# Shaping a minibinder for a probable molybdenum cofactor guanylyltransferase

The starting design is an 84-residue helical minibinder that rests its second and third helices against a probable molybdenum cofactor guanylyltransferase from Eubacteriales.

Target: MLHQATGISAAILAGGKSARMGTDKALLKVGQYYIIERITGVLRTLVDEILIVTDRPEMYAKYGDKTTKDIMPGHGPLSGIHAGLVRAAHPWVLVTACDMPFISAPLIRLMIRYAPDYDVVVPRYRGYPEPLCTIYGKGCIEIIEQRLTQGLNKTTRLYEDFRVRYIEEEEMSSVEPHLERVFLNLNTPEDLKKAQLWSAL

Starting binder: MRNELYREFRAIAIEYLKKLLAEDDEEERDELKDRFLEEVVKFDKDNDLSEEEDIKVQEAAFLVLIYTEDEQIRKYLRKLEEER

Modelled complex:
Amino acid sequence: MLHQATGISAAILAGGKSARMGTDKALLKVGQYYIIERITGVLRTLVDEILIVTDRPEMYAKYGDKTTKDIMPGHGPLSGIHAGLVRAAHPWVLVTACDMPFISAPLIRLMIRYAPDYDVVVPRYRGYPEPLCTIYGKGCIEIIEQRLTQGLNKTTRLYEDFRVRYIEEEEMSSVEPHLERVFLNLNTPEDLKKAQLWSAL
Amino acid sequence: MRNELYREFRAIAIEYLKKLLAEDDEEERDELKDRFLEEVVKFDKDNDLSEEEDIKVQEAAFLVLIYTEDEQIRKYLRKLEEER
């Protein structure tokens, strides 16, 4: 299936508080590449546009086709998801943060196939949805804005209002044999050590 | 000298850990961390790090960025200052 059949944007959350709760890791290296380089390297084969959601365009603009800041700031990752959806050129938007250095082209291709039929396509790994590796349709914007104005920032309750395609572990394993590597999030020194070991694979 | 570039970077990391401890404001701490990340990128581009040096630099950079509590920062600062 050609990646251009439906028109897909990616929105990468990088830099600043709006990118995610915590620290900006996008320009740390795993192996020989900055994390944002690893992510964009995969996404360029899969999407029609890369948008960087950042309050530091001087650092990050070169990694995407355009940048945006949060439109409704102060709500953690949901602010970044919202800005990505509003500013994207295409109706489905893969949102990712720079905490997962080893995103999977085969898994993302599988997710893209479901996008036209759902509001949200989200992998569920070990029982947990990964909202910062998820396709959202622009149809989500109005409800997300309602939640942001009410201070309701939890992504798990957000999904109750949408048609959600959860991609479960068995289905993911059918296209991607290394789910532990793909879903590694860099939160601890031990995670970084794993990432450096797995960068050679 | 082996790991000479890592020791140069370590001096930068120590400087920023001290700056973080001297700053009470979270917004200013975030700005310090942004400047530190720029220093990390510049250091990587300006120097030809060995594989061992690169691993050590990236670990130190990661820890400066992720530690938020003063107790964590003080403990790591002591570790770097005692390191040979």
């Amino acid at each position: 299936m050609l990646h251009q059949a439906t028109g897909i944007s990616a929105a990468i959350l990088a830099g600043g508080k709006s990118a995610r709760m915590g620290t900006d890791k996008a320009l740390l290296k795993v192996g020989q590449y900055y994390i944002i380089e690893r992510i964009t390297g995969v996404l360029r084969t899969l999407v029609d546009e890369i948008l960087i959601v950042t309050d530091r365009p001087e650092m990050y603009a070169k990694y995407g086709d355009k940048t945006t800041k949060d439109i409704m700031p102060g709500h953690g990752p949901l602010s970044g998801i919202h800005a990505g959806l509003v500013r994207a050129a295409h109706p489905w938007v893969l949102v990712t943060a720079c905490d997962m250095p080893f995103i999977s082209a085969p898994l993302i291709r599988l997710m893209i196939r479901y996008a036209p039929d759902y509001d949200v396509v989200v992998p569920r790994y070990r029982g947990y949805p990964e909202p910062l590796c998820t396709i959202y349709g622009k149809g989500c914007i109005e409800i997300i804005e309602q939640r942001l104005t009410q201070g309701l920032n939890k992504t798990t309750r957000l999904y109750e209002d949408f048609r959600v395609r959860y991609i479960e572990e068995e289905e993911m394993s059918s296209v991607e044999p290394h789910l532990e590597r793909v879903f590694l999030n860099l939160n601890t020194p031990e995670d970084l050590k794993k990432a450096q070991l797995w960068s050679a694979l | 000298m082996r790991n000479e570039l890592y020791r140069e970077f370590r001096a930068i990391a120590i400087e920023y850990l001290k700056k973080l401890l001297a700053e009470d404001d979270e917004e200013e701490r975030d700005e310090l961390k942004d400047r530190f990340l720029e220093e990390v990128v510049k250091f990587d581009k300006d120097n030809d790090l060995s594989e061992e040096e690169d691993i050590k630099v990236q670990e130190a950079a990661f820890l400066v960025l992720i530690y938020t509590e003063d107790e964590q920062i003080r403990k790591y600062l002591r570790k770097l200052e005692e390191e040979r």

Helix 2 lies across the target's L27, Y34, R56 and M59, while helix 3 meets the loops around L28 and N187. Both reach the target's K29. All structures and outcomes here come from computation, with nothing measured. Each candidate carries replacements in the binder and is compared with its parent, the best design so far.

## Along helix 2

Does E38M make the binder less effective?

Result: No, it is predicted to be more effective. The glutamate forms a salt bridge with the target's R56 but also sits near the target's negative E58. Methionine gives up both and keeps touching the target's M59, while the binder's L37 gains contact with L28. A greasy side chain probably suits this spot better than a charge. This candidate becomes the parent.

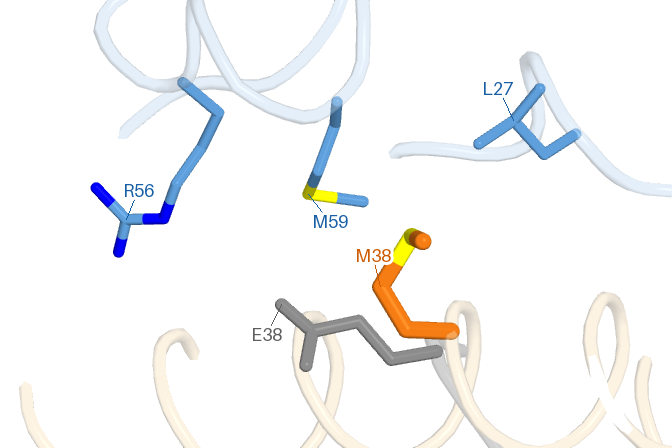
E38M beside the target's L27, R56 and M59, with the old side chain gray, the new one orange and target residues blue. Each close-up shows one of several predicted models, with close polar atoms joined by dashes; the text counts only contacts that most of the models share.

Are E31Q and V41F together favourable or unfavourable for binding?

Result: Unfavourable, as modelled. Neutral Q31 loses a salt bridge to the target's R56, and F41 meets the same target residues as valine, L27 and Y34. The binder's D44 and K45 also gain contact with Y34. Lost charge or added bulk could be responsible.

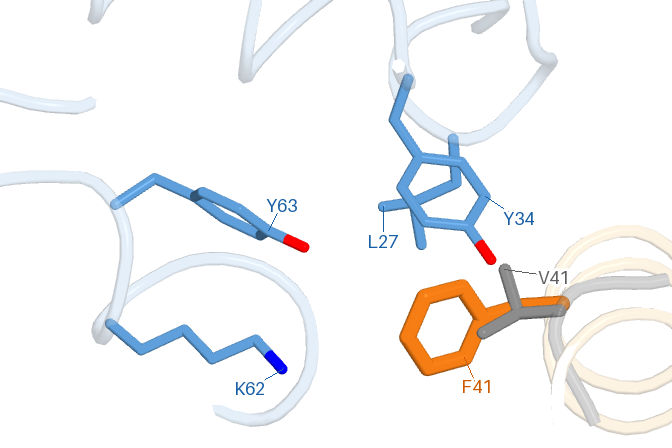
V41F with the target's L27, Y34, K62 and Y63.

## Around the target's K29

Does D54N with T68N make a better binder than the parent?

Result: Yes, it is expected to bind better. Position 54, on helix 3, trades its salt bridge with the target's K29 for a glancing touch, and loop position 68 stays off the target. Meanwhile, the binder's D44 gains a hydrogen bond to Y34, and its F62 picks up N187. Neither replacement can be credited alone, and both carry forward in the new parent.

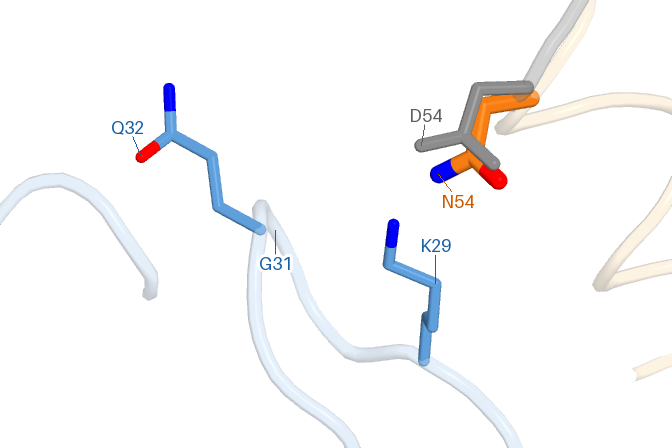
D54N near the target's K29, G31 and Q32.

Do L5A and D44E reduce affinity?

Result: Yes, predicted affinity falls. Position 5, on helix 1, makes no lasting target contact either way. On helix 2, E44 still leans against the target's K29 but loses aspartate's salt bridge to it and the hydrogen bond to Y34.

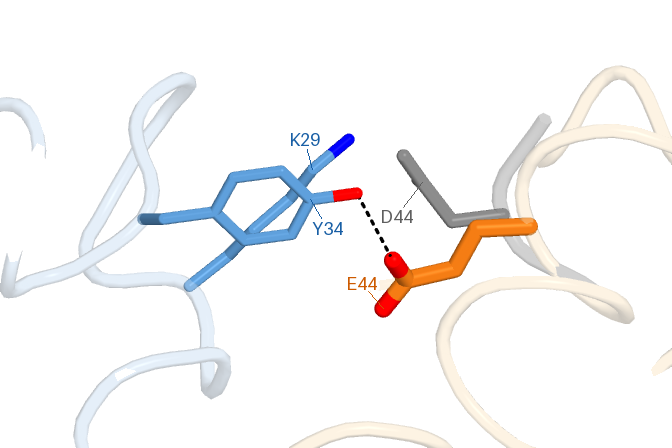
D44E beside the target's K29 and Y34.

Does D44S leave the binder less effective?

Result: Yes, far less effective in the prediction. Short, uncharged serine only grazes the target's K29 and makes neither of aspartate's polar links. The binder's V41 also loses the target's L27. New contacts along helix 3 apparently fail to compensate.

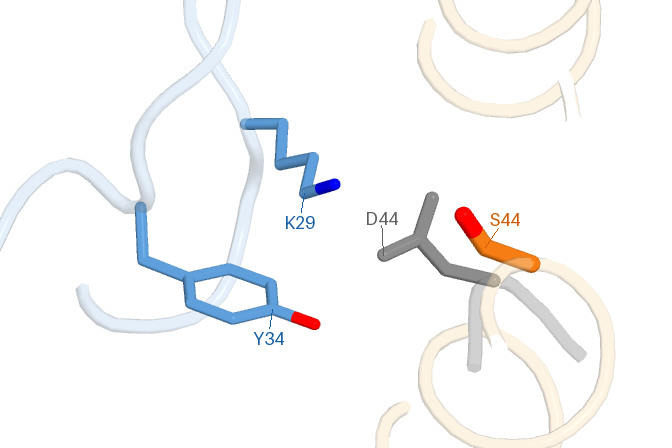
D44S with the target's K29 and Y34.

Is R35K with D44E favourable or unfavourable?

Result: Unfavourable for computed binding. Neither arginine nor lysine at 35 engages the target. E44 again lacks the polar links to the target's K29 and Y34, making it the likelier cause.

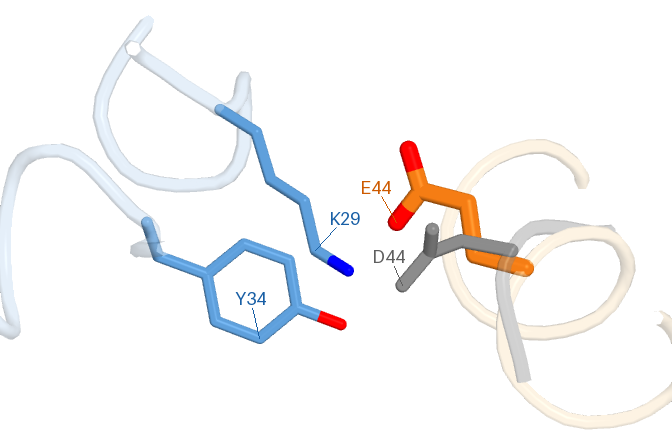
D44E next to the target's K29 and Y34.

Would you agree that K45F with N54S beats the parent?

Result: Disagree; it is predicted to bind far worse. In the parent, K45 sits near another positive charge, the target's K62, and N54 brushes K29 and G31. Removing that repulsion sounds helpful, but this candidate cannot be placed reliably on the target, so contacts cannot explain the loss.

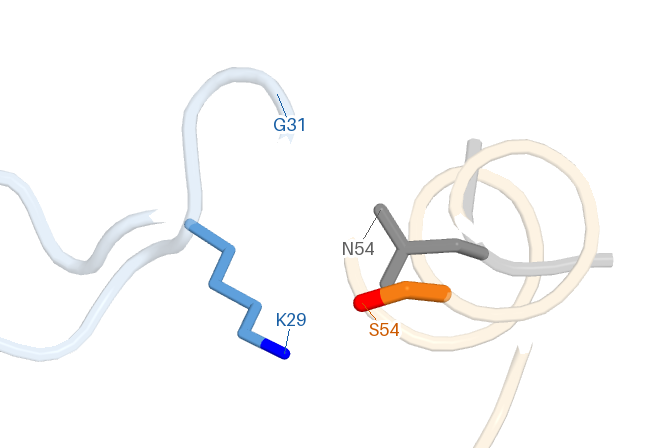
N54S near the target's K29 and G31.

## Across helices 2 and 3

Do L21A and I66T lower affinity?

Result: No, modelled affinity stays about the same. Position 21, on helix 1, remains clear of the target. Position 66, on helix 3, shifts from skimming the target's K25 and N187 to skimming T23 and K25. The parent is kept.

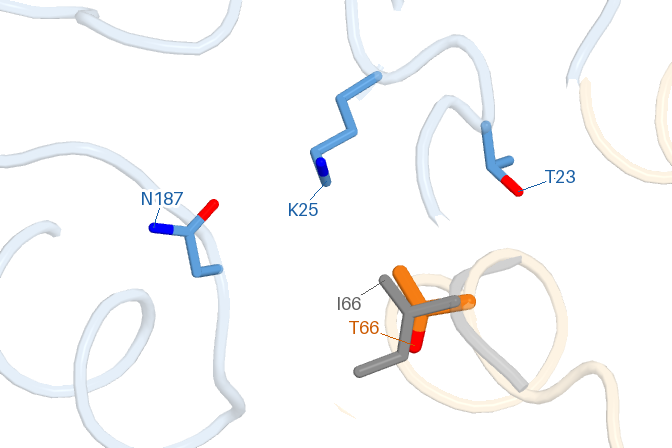
I66T among the target's T23, K25 and N187.

Do E27Q and V41I make the binder less effective?

Result: Yes, much less, according to the prediction. Q27 loses a faint contact with the target's K17. I41 keeps the target's L27 but loses Y34, and the binder's D44 loses its hydrogen bond to that tyrosine. The extra carbon may disturb this corner, though E27Q could contribute.

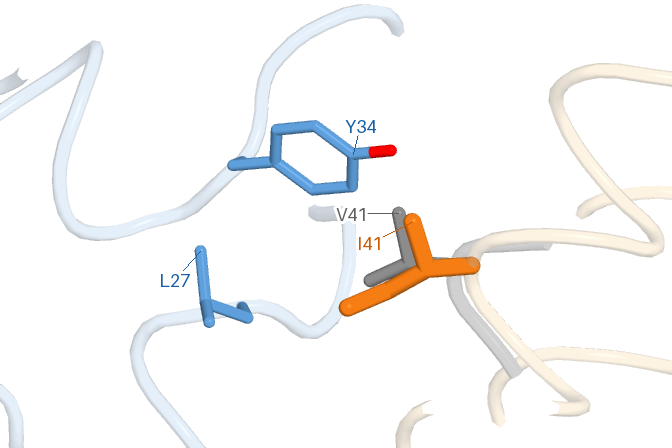
V41I beside the target's L27 and Y34.

Is E31D favourable or unfavourable for binding?

Result: Neither; it looks neutral in the model. In this parent, E31 only brushes the target's R56, whereas aspartate forms a salt bridge with it. The binder's E26 also pairs with the target's R20. Such charge pairs may gain little over contact with water, and the parent stays.

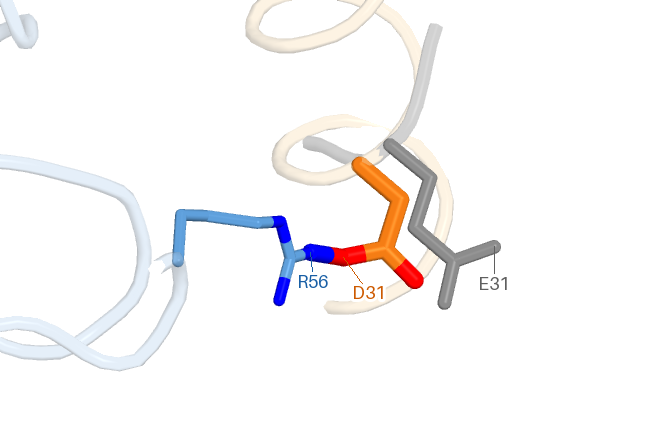
E31D with the target's R56.

Is D44E alone an improvement on the parent?

Result: No, it is expected to bind worse. The salt bridge to the target's K29 and the hydrogen bond to Y34 both vanish, with no second replacement to blame. Glutamate keeps the charge, so its extra length probably misplaces the carboxylate.

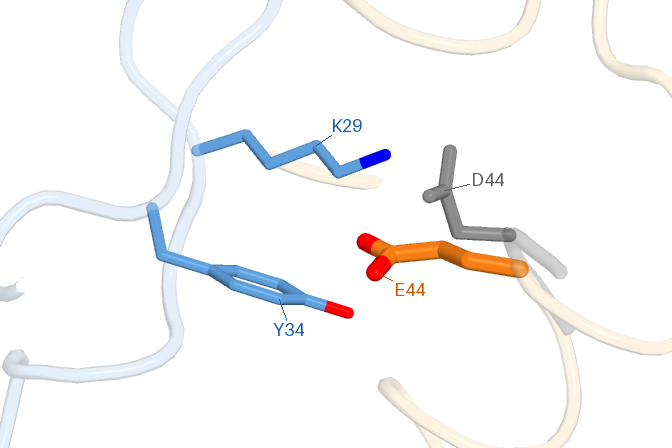
D44E alongside the target's K29 and Y34.

Does I66T alone reduce affinity?

Result: No, computed affinity is essentially unchanged. Threonine settles against the target's T23 in place of isoleucine's slight contacts with K25 and N187. This position seems to accept either side chain, and the parent keeps isoleucine.

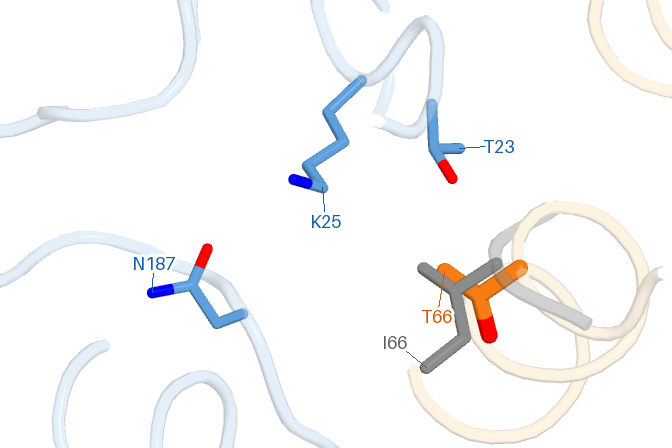
I66T near the target's T23, K25 and N187.

## The target's loops and the periphery

Do D30Y and Q58E render the binder less effective?

Result: Yes, predicted binding is far weaker. Y30 reaches the target's G16 and K17, hydrogen bonding to the G16 backbone, where aspartate had no lasting contact. E58 keeps glutamine's hydrogen bond to the target's K29 backbone and adds L28. These gains do not explain the drop, though burying a new charge at 58 could be costly.

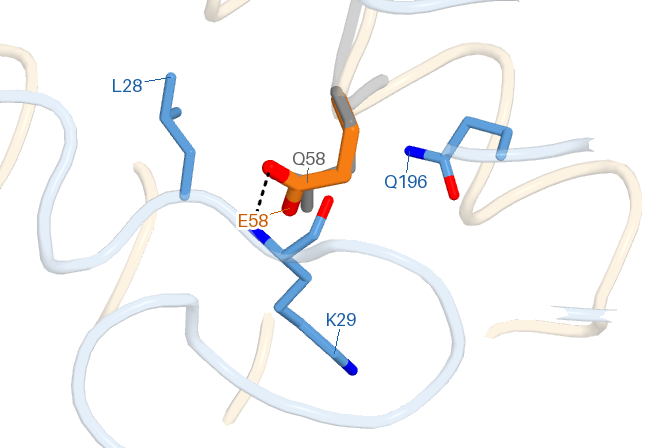
Q58E with the target's L28, K29 and Q196.

Are E59P and F62H favourable or unfavourable together?

Result: Strongly unfavourable, as computed. F62 nestles among the target's K25, L28, L186, N187, T188, P189 and L192. The more polar histidine retains only L28 and L192, P59 loses glutamate's light contacts, and the binder shifts position. Poorer filling of the pocket and proline's disruption of helix 3 are both plausible causes.

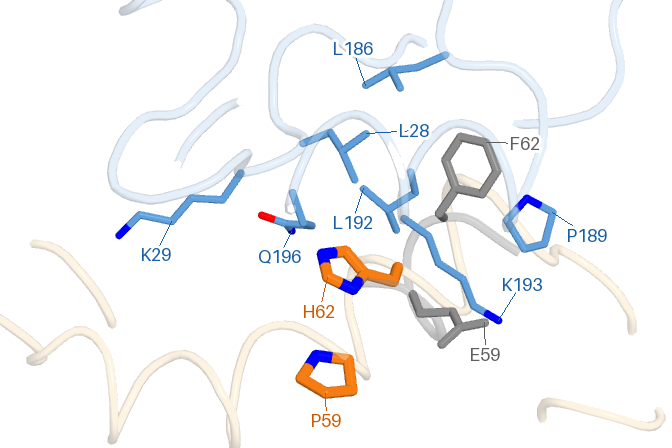
F62H and E59P near the target's L28, L186, P189 and L192.

Would you agree that D34E with E59Q binds better than the parent?

Result: Disagree; it is modelled to bind worse. E34 keeps the salt bridge to the target's R56, exchanging one repelling target neighbour, D24, for another, D55. Q59 rests on the target's K193 but has no charge to attract it. The contacts single out neither replacement.

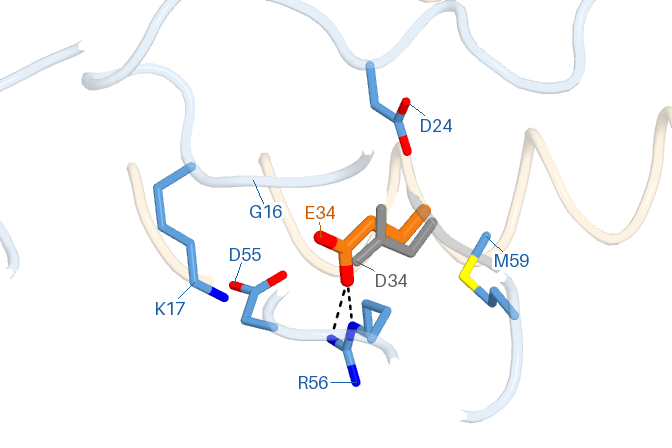
D34E among the target's D24, D55 and R56.

Does I73Y reduce affinity?

Result: Yes, the predicted affinity drops. Neither side chain at this helix 4 position holds a contact with the target, so the cause may lie within the binder's own fold.

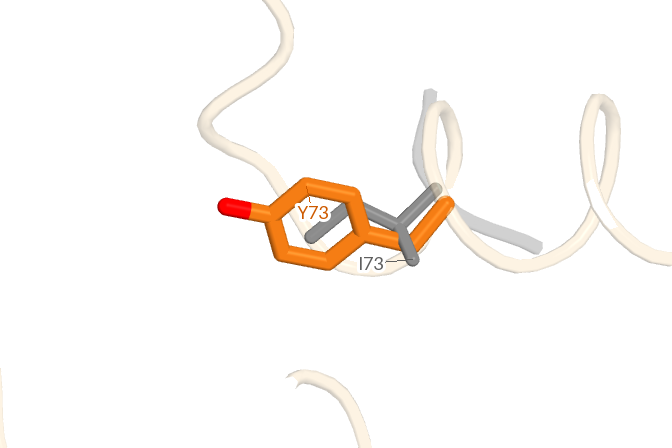
I73Y, with no target residue close enough to draw.

## What this target wants

The best design overall carries E38M, D54N and T68N. It is predicted to bind better than the start, with a confidently modelled interface.

Final binder: MRNELYREFRAIAIEYLKKLLAEDDEEERDELKDRFLMEVVKFDKDNDLSEEENIKVQEAAFLVLIYNEDEQIRKYLRKLEEER

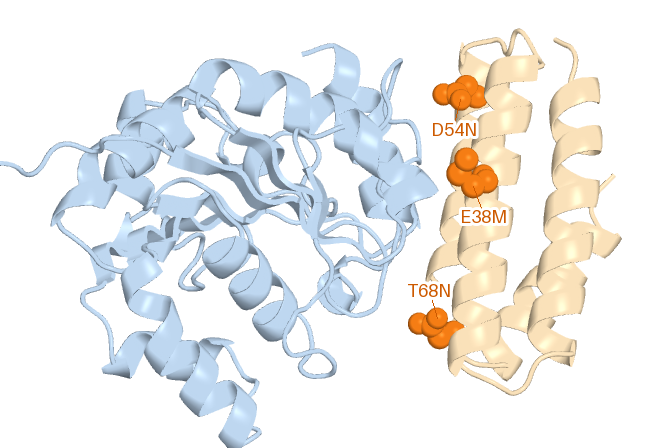
The final complex, with the target pale blue, the binder pale orange and side chains that differ from the start as orange spheres.

The predictions favor a hydrophobic strip of L37, M38 and V41 on helix 2, covering the target's L27, L28, M59 and Y34. Beside it, the binder's D34 pairs with R56. Position 44 shows the clearest preference: aspartate, with the charge and length to reach both K29 and Y34.

On helix 3, they favor keeping neutral Q58 against the target's K29 backbone and aromatic F62 in the pocket between L28 and L192, flanked by the binder's L63 and L65. Position 31 accepts either acid, and 66 tolerates threonine.

They argue against glutamate or serine at 44 and tyrosine at 73. Larger residues at 41, a charge at 58, proline at 59 and histidine at 62 are also suspect, although each appears only alongside another replacement. Extra contacts alone do not ensure better predicted binding.